The target is Thioredoxin 1 from Peptococcus.

Target sequence: MMNISEMDQALFDERIQNNKETCIIVFTKESCNVCRKLEPIVDKLAAEYTAENKPVQFYHMDVLQPDARKIFKSWKLVGVPQTVFIREGEYVDALPGALNEAILRKEIDALINPKESFVDRLKGLFK

Starting minibinder: SREEKLKKAIEKAKKLAEKLKKRGYAYEIIIKDENGKVLYKLIYYIPGKYPEPLSVYIDVDDD

A model of the two together, with the target as the first chain:
């Protein structure tokens, strides 16, 4: 992925915990064929959102790496791929599966714009 | 044992499926062994719609 930074423990500590970034982290592994469908979509959006100066960063973790696996398990994630949404250093949500572009745009925009997220949460309360 | 690991993986897959269904997504959750053999699938299609299912791979041996 050309437009997404690989994240290790040191970068996680710096960007997420210390700097309180708003970002997404995509978890994959090499043997995951459906992960190959998601990666180019996320890479495209990373380039687009960066070019538009949107306040969101894009990271990748390989779940076969020890640091990534520890973080993955700490969030109790199951299965790959996973797209994790972090707002101002805080875990907000994780969406499993090979998401399409429309879903990714919707969720990333909601991450950046809390007013949309608040309305969606209100709808969930009346379920 | 393999049976115990598979049962645990199926329970995790069911919780994942409930999350996806609650969000209105069709899904295909596939549990595989170390050789890539499919051991179990949970599949849900949305009637009257034809959305792409969200595909998820679970390794039966993941803790």
């Amino acid at each position: 992925m050309m437009n997404i930074s690989e994240m290790d423990q040191a970068l996680f500590d710096e960007r997420i915990q210390n700097n309180k970034e708003t970002c997404i982290i995509v978890f994959t592994k090499e043997s995951c064929n459906v992960c190959r469908k998601l990666e180019p979509i996320v890479d495209k959006l990373a380039a687009e959102y960066t070019a538009e100066n949107k306040p969101v960063q894009f990271y990748h973790m390989d779940v076969l790496q020890p640091d990534a696996r520890k973080i993955f398990k700490s969030w109790k994630l199951v299965g790959v791929p996973q797209t994790v949404f972090i707002r101002e250093g805080e875990y907000v949500d994780a969406l499993p599966g090979a998401l399409n572009e429309a879903i990714l745009r919707k969720e990333i925009d909601a991450l950046i714009n809390p007013k949309e997220s608040f309305v969606d949460r209100l709808k969930g309360l009346f379920k | 044992s393999r049976e115990e690991k598979l049962k645990k993986a199926i329970e995790k897959a069911k919780k994942l499926a409930e999350k996806l269904k609650k969000r209105g997504y069709a899904y295909e959750i596939i549990i595989k062994d170390e050789n890539g053999k499919v051991l179990y699938k949970l599949i849900y299609y949305i009637p009257g719609k034809y959305p792409e299912p969200l595909s998820v791979y679970i390794d039966v041996d993941d803790d």

All structures and binding changes here are computed by a model that assesses predicted interfaces, and none is measured.

Step 1 makes the replacements Y25V/D63W in the starting binder, the first template. Loop residue Y25 rests against target I103, while the terminal D63 only grazes target R69 and K73. The variant ranks far lower. It has no reliably modelled binding position, so contacts cannot show which replacement is responsible.

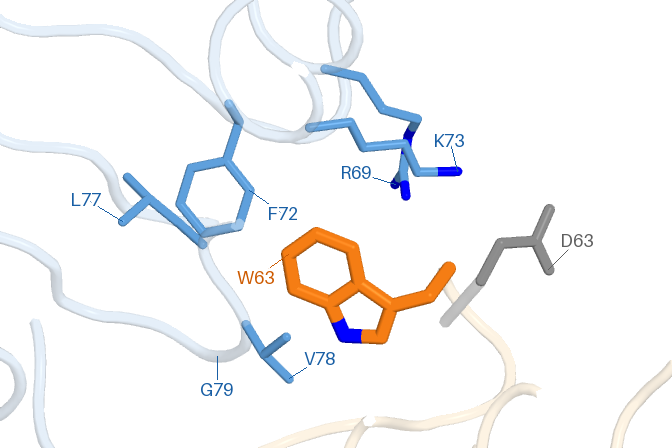
D63W near target R69, F72 and K73, with the old side chain in gray, the new one in orange and target residues in blue. Each close-up shows one of several predicted models, with close polar atoms joined by dashes; the text counts only contacts that most of the models share.

Step 2 tries Y25M/V56F. Y25 contacts target I103, and V56, on the binder's third strand, lies against target G79 and P96. The pair is predicted to weaken binding greatly, and no convincing complex emerges. Phenylalanine may be too large to sit so near the target backbone, though losing the tyrosine could also matter.

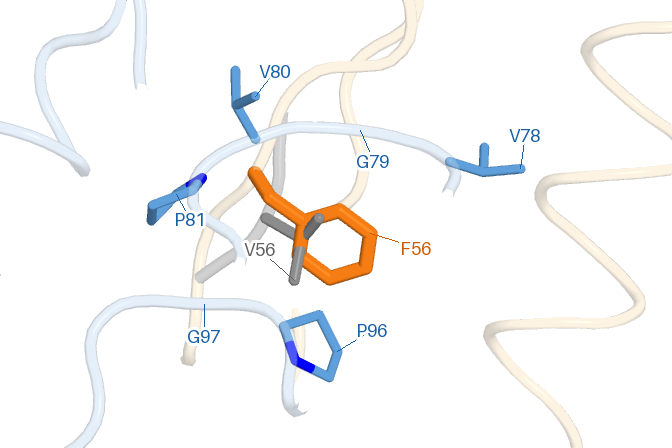
V56F beside target G79, V80, P81 and P96.

Step 3, K22A, shortens a lysine on the binder's helix that has no lasting contact with the target. The replacement is predicted to be harmless, with essentially no change in rank, and the template stays. Alanine makes no stable contact either, suggesting that this position contributes little to the interface.

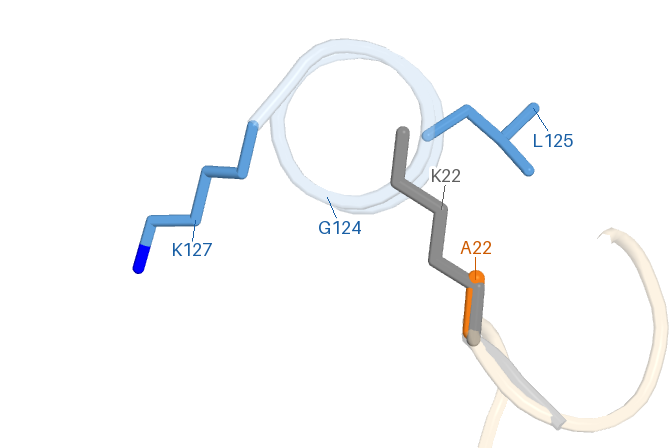
K22A with target G124, L125 and K127.

In step 4, L16N replaces a helix leucine that leans on target P96. The design ranks higher and becomes the template. Asparagine keeps that contact and adds hydrogen bonds to target Q82 and the backbone of target V78. It probably helps by satisfying polar groups that leucine cannot. Elsewhere, binder K19 gains contact with target P96, binder L54 reaches target I103, and binder R23 forms a salt bridge with target E107.

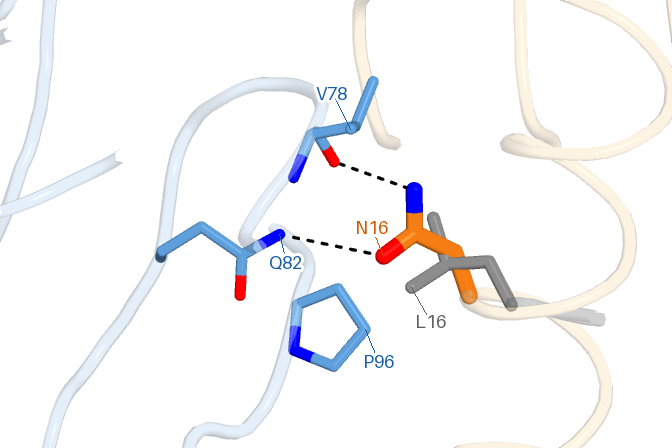
L16N among target V78, Q82 and P96.

Step 5 alters the third strand with L54I/S55P. L54 touches target L99 and I103, while S55 touches target V34 and shares a backbone hydrogen bond with target A98. The variant is expected to be a weaker binder. Both new residues keep those contacts and add others around target G97 and A98, but binder N16 loses its bond to target Q82, and binder K19 and V56 lose some packing. Two conformationally restricted residues may subtly change how the binder sits.

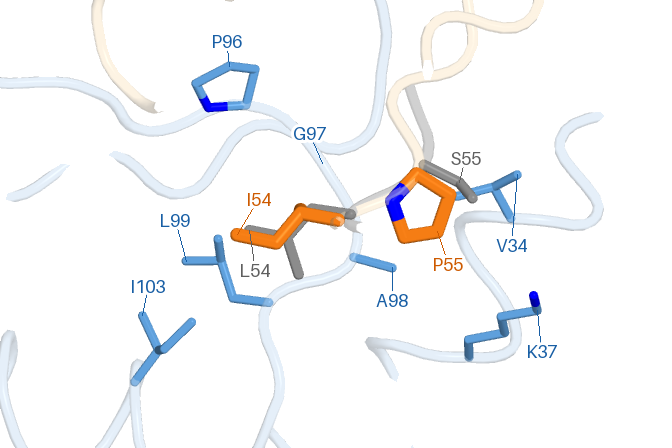
L54I/S55P with target V34, G97, A98, L99 and I103.

Step 6 combines E34K/S55P. Binder E34 is a loop residue without a regular target partner, and S55 meets target V34 and A98. This combination ranks lower. The new lysine finds no partner, the proline only brushes target A98, and the binder shifts, losing the backbone bond there and the salt bridge from its D62 to target R69. The shift plausibly explains the decline, but cannot be assigned to either replacement.

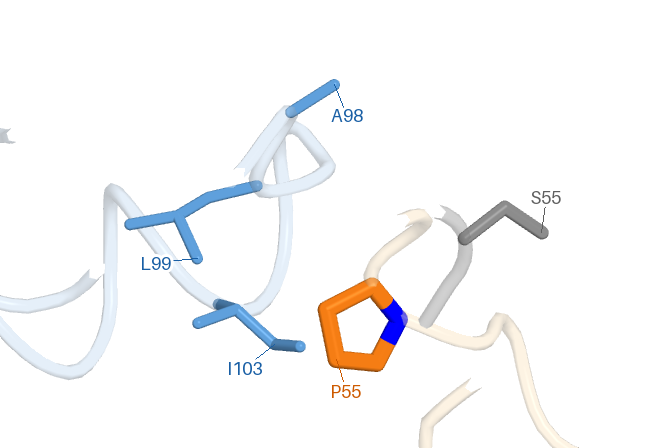
S55P near target A98, L99 and I103, with the old binder overlaid on the new pose.

Step 7 makes K12L/L20A in the helix, where K12 lies against target V78 and L20 against target P96. The change is predicted to be very damaging. The binder can no longer be placed with confidence. Poorer helix packing is a possible cause, but the two effects cannot be separated here.

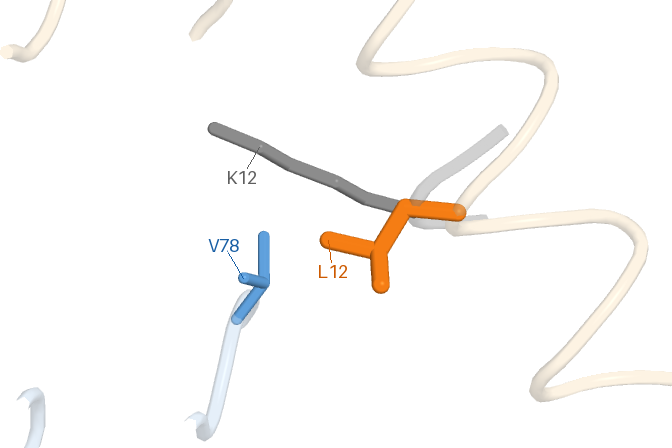
K12L beside target V78, with the variant overlaid on the earlier design's pose.

Step 8 is Y25E, at the loop tyrosine covering target I103. It ranks far below the template, and the model finds no dependable arrangement for the complex. A charged carboxylate is presumably a poor substitute for an aromatic ring against isoleucine. Together with steps 1 and 2, this suggests that the ring is valuable.

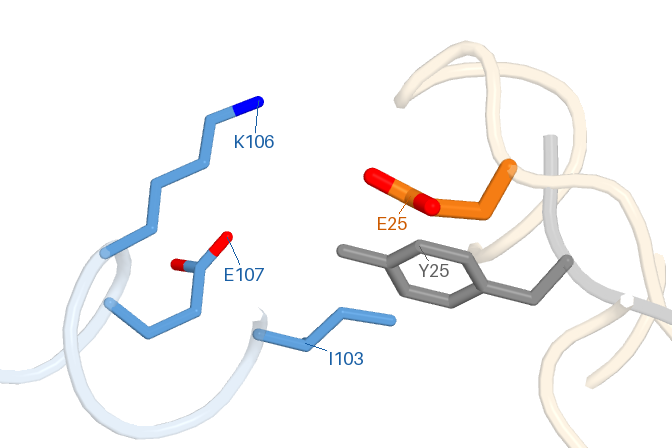
Y25E near target I103, K106 and E107.

Step 9, E52A/D62N, neutralizes two loop residues that form salt bridges in the template, E52 with target K37 and D62 with target R69. The pair is predicted to weaken binding. Alanine has no persistent contact, and asparagine merely skims target R69. Lost charge attraction is the likely cost, though each bridge's share is unknown.

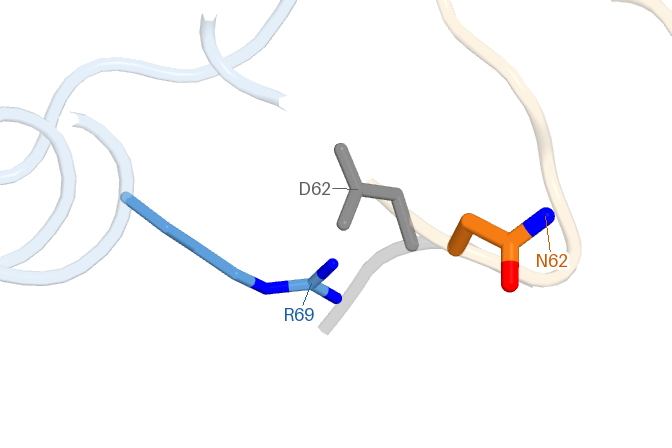
D62N next to target R69.

Step 10 changes only the aspartate paired with target R69, through D62Y. The replacement is predicted to be harmful. Tyrosine lies against target V63, L64 and R69, hydrogen bonds to the backbone of that valine, and uses its own backbone to bond with the arginine. These additions apparently do not repay the lost salt bridge.

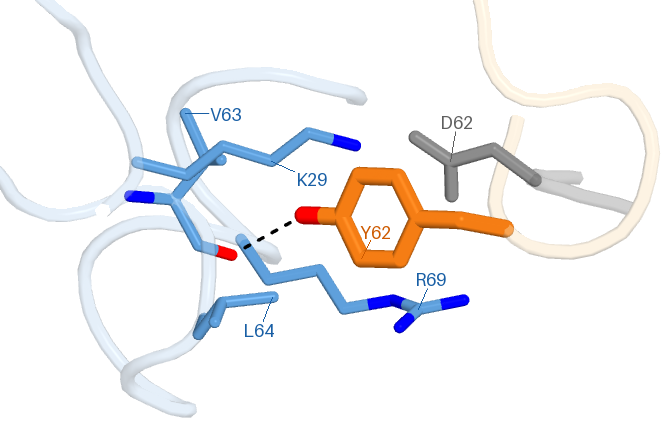
D62Y with target K29, V63, L64 and R69.

Step 11 puts V56K/I58V into the third strand. V56 sits against target G79 and P96, and I58 against target V78. A much weaker binder is expected. The binder moves, leaving both new residues near target V34 and the lysine close to the like charge of target K37. Binder K19 also loses its salt bridge with target D93. The snug valine site probably cannot accommodate a long, charged side chain, although I58V may contribute.

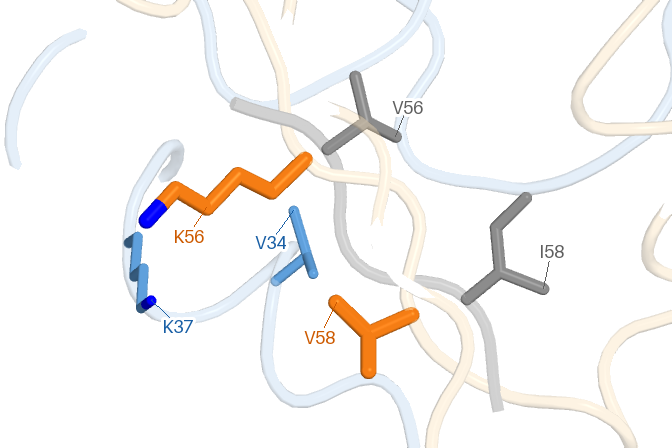
V56K/I58V near target V34 and K37, with the old binder overlaid on the new pose.

In step 12, L54W enlarges the strand residue that meets target L99 and I103. The design ranks much lower. Tryptophan retains both partners, adds target G97 and A98, and hydrogen bonds to the latter's backbone. However, binder K19 leaves target P96, and binder D62 loses its bridge to target R69. Fitting the bulky ring may disturb distant parts of the interface.

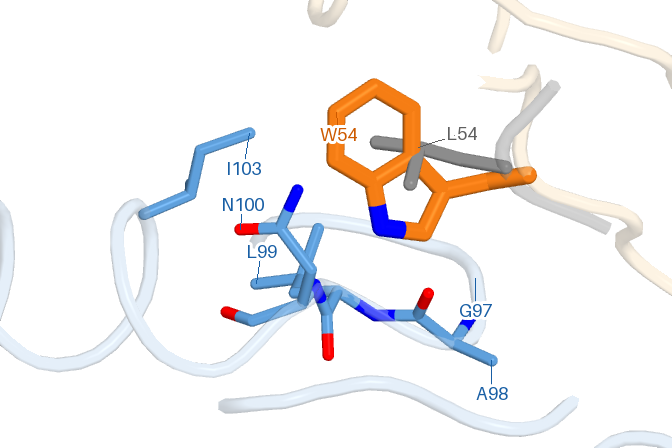
L54W against target G97, A98, L99 and I103.

Step 13 tries R23V/D59Y. From the helix, R23 forms salt bridges with target D93 and E107 and touches target L95, while strand residue D59 has only glancing contact with target K29. The replacements are predicted to weaken binding sharply. Valine keeps only the leucine contact, tyrosine settles against target K29, and binder D62 switches from target R69 to that lysine. Losing the arginine's charge pairs is a likely cause, though it is not tested alone.

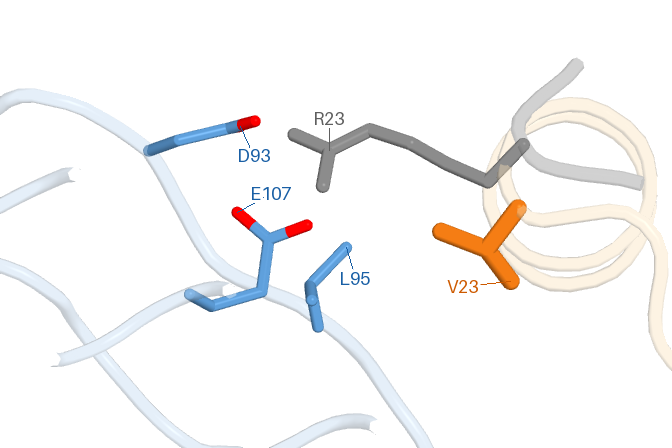
R23V facing target D93, L95 and E107.

Step 14 makes K19L/V56A. Helix residue K19 pairs with target D93, hydrogen bonds to the backbone of target A94 and touches target P96, while V56 contacts target G79 and P96. This variant is predicted to be a far weaker binder. Leucine preserves only the proline contact, and alanine scarcely reaches the target. Lost polar bonds and looser strand packing may both contribute.

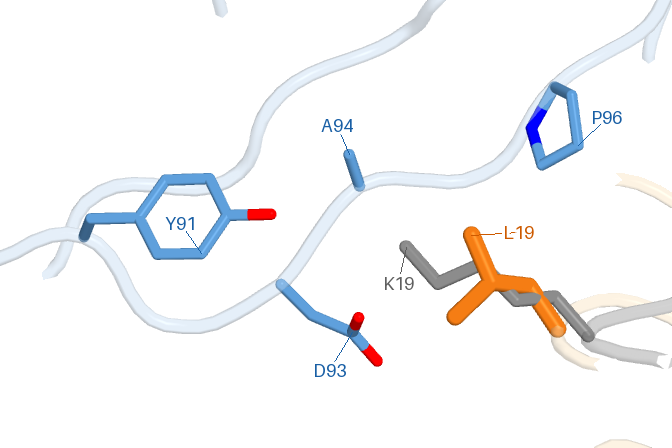
K19L with target Y91, D93, A94 and P96.

Step 15, I58L, exchanges the strand isoleucine on target V78 for its isomer. It ranks lower. Leucine still touches that valine and also reaches target G79, so the contacts do not explain the result. One possibility is that isoleucine, which branches nearer the backbone, better supports a strand.

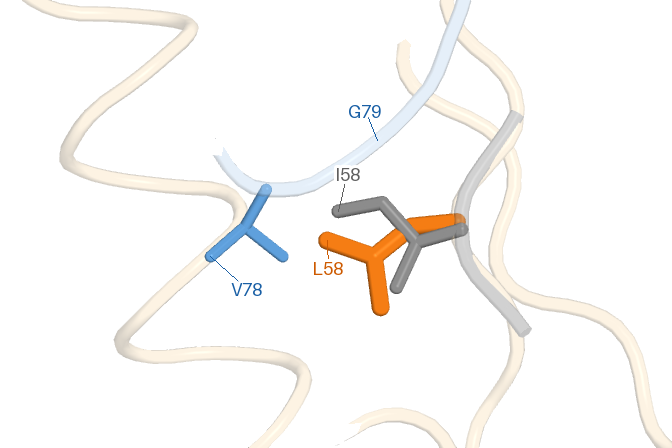
I58L beside target V78 and G79.

Step 16 introduces E52S/Y57G. E52 pairs with target K37, while strand residue Y57 covers target C32 and V34 and shares a backbone hydrogen bond with target V80. The combination is predicted to be damaging. Glycine keeps the backbone bond, but the ring's packing disappears, and serine has no stable partner. Either loss could account for the decline, as could glycine's flexibility.

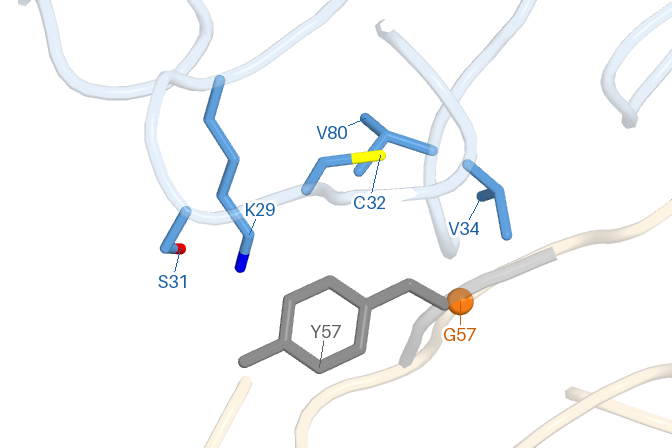
Y57G near target C32, V34 and V80.

Step 17 is S55K/Y57E. Both strand residues touch target V34, Y57 also touches target C32, and their backbones bond to target A98 and V80, respectively. The pair is predicted to strengthen binding and joins L16N in the template. Those contacts persist, and glutamate adds hydrogen bonds to the backbone of target N33 and V34. These residues begin a helix, where exposed amide groups suit a negative charge, which may explain the gain. Binder K32 also bonds to the backbone of target S31, while the new K55 sits near the like charge of target K37.

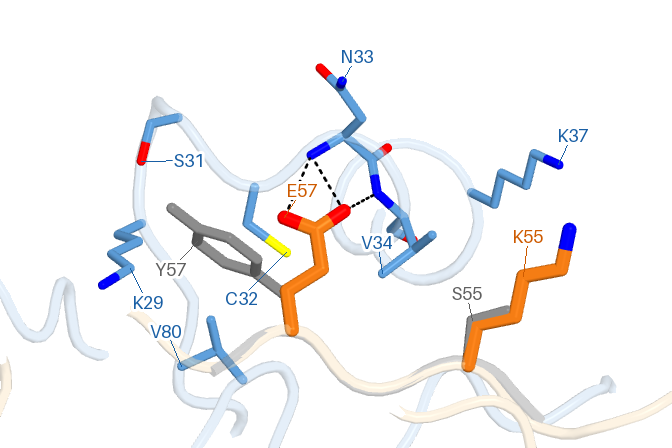
S55K/Y57E with target C32, N33, V34, K37 and V80.

Step 18, K55P, replaces that new lysine, which touches target V34 and bonds through its backbone to target A98. Proline is predicted to be tolerated, ranking about level, so the template keeps lysine. The backbone bond survives, and the ring rests against both target residues. Lysine thus seems dispensable, pointing to Y57E as the likelier source of the preceding gain. Proline's tolerance here also cautions against blaming it alone for steps 5 and 6.

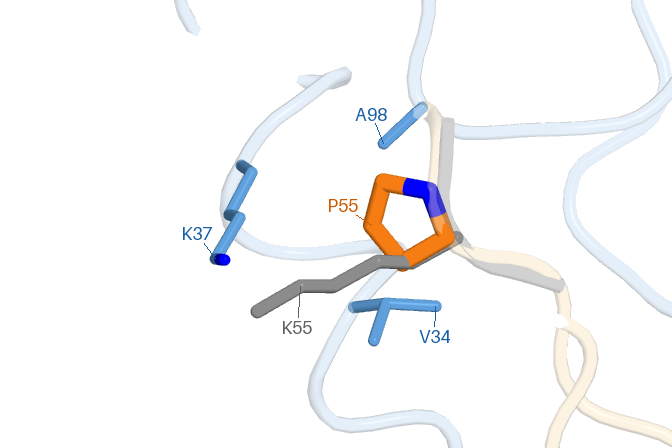
K55P beside target V34, K37 and A98.

Step 19 makes L20A by itself, trimming a helix leucine that contacts target P96. The replacement is predicted to be very harmful. Alanine loses steady contact with the target, and although binder Y27 now touches that proline, binder N16 loses its bond to target Q82. Leucine probably both supplies packing and positions the helix, which could also explain step 7.

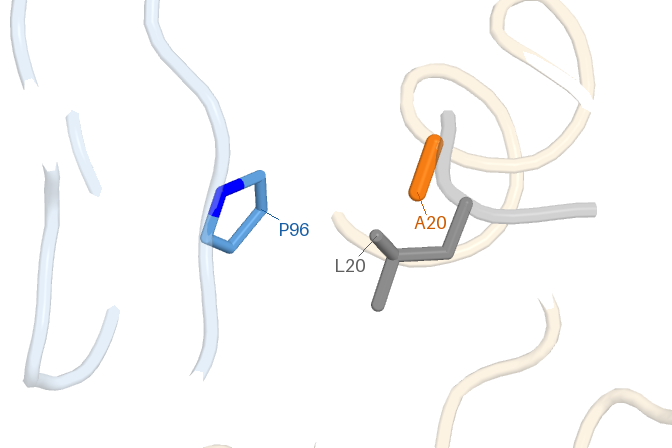
L20A next to target P96.

The best design carries L16N/S55K/Y57E, ranks higher than the start and has a confidently predicted interface.

Final sequence: SREEKLKKAIEKAKKNAEKLKKRGYAYEIIIKDENGKVLYKLIYYIPGKYPEPLKVEIDVDDD

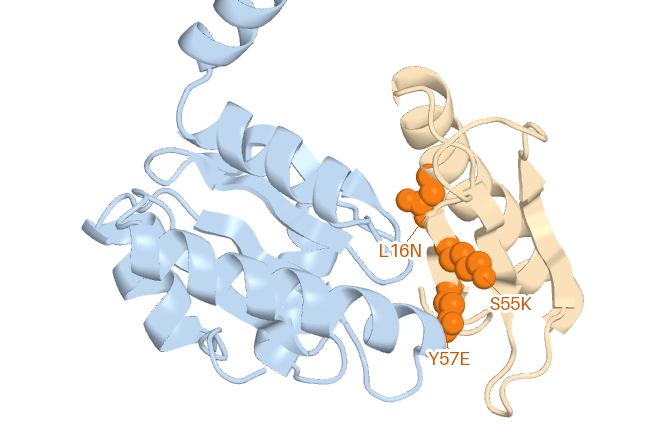
The final complex, with the target in pale blue, the binder in pale orange and side chains that differ from the start as orange spheres.

The predictions favor a binder whose third strand makes backbone hydrogen bonds with target V80 and A98 and carries closely fitted hydrophobic side chains. These are leucine at 54 against target L99 and I103, valine at 56 against target G79 and P96, and isoleucine at 58 against target V78. Glutamate at 57 appears to suit the backbone of target N33 and V34, and alongside it position 55 accepts lysine or proline.

On the binder's helix, the model prefers asparagine at 16 for hydrogen bonding, leucine at 20 to cover target P96, and tyrosine at 25 in the following loop to cover target I103. Positive residues at binder positions 19 and 23 appear to complement target D93 and E107, although that evidence comes from paired replacements. An acidic residue at binder position 62 is favored near target R69.

The predictions argue against shrinking binder L20, replacing Y25, putting tryptophan at 54 or giving up salt bridges. Every variant that changes V56 also ranks far lower, though each carries a second replacement. Extra contacts alone are a poor guide: the favored designs add hydrogen bonds while preserving the packing and charge pairs already in place.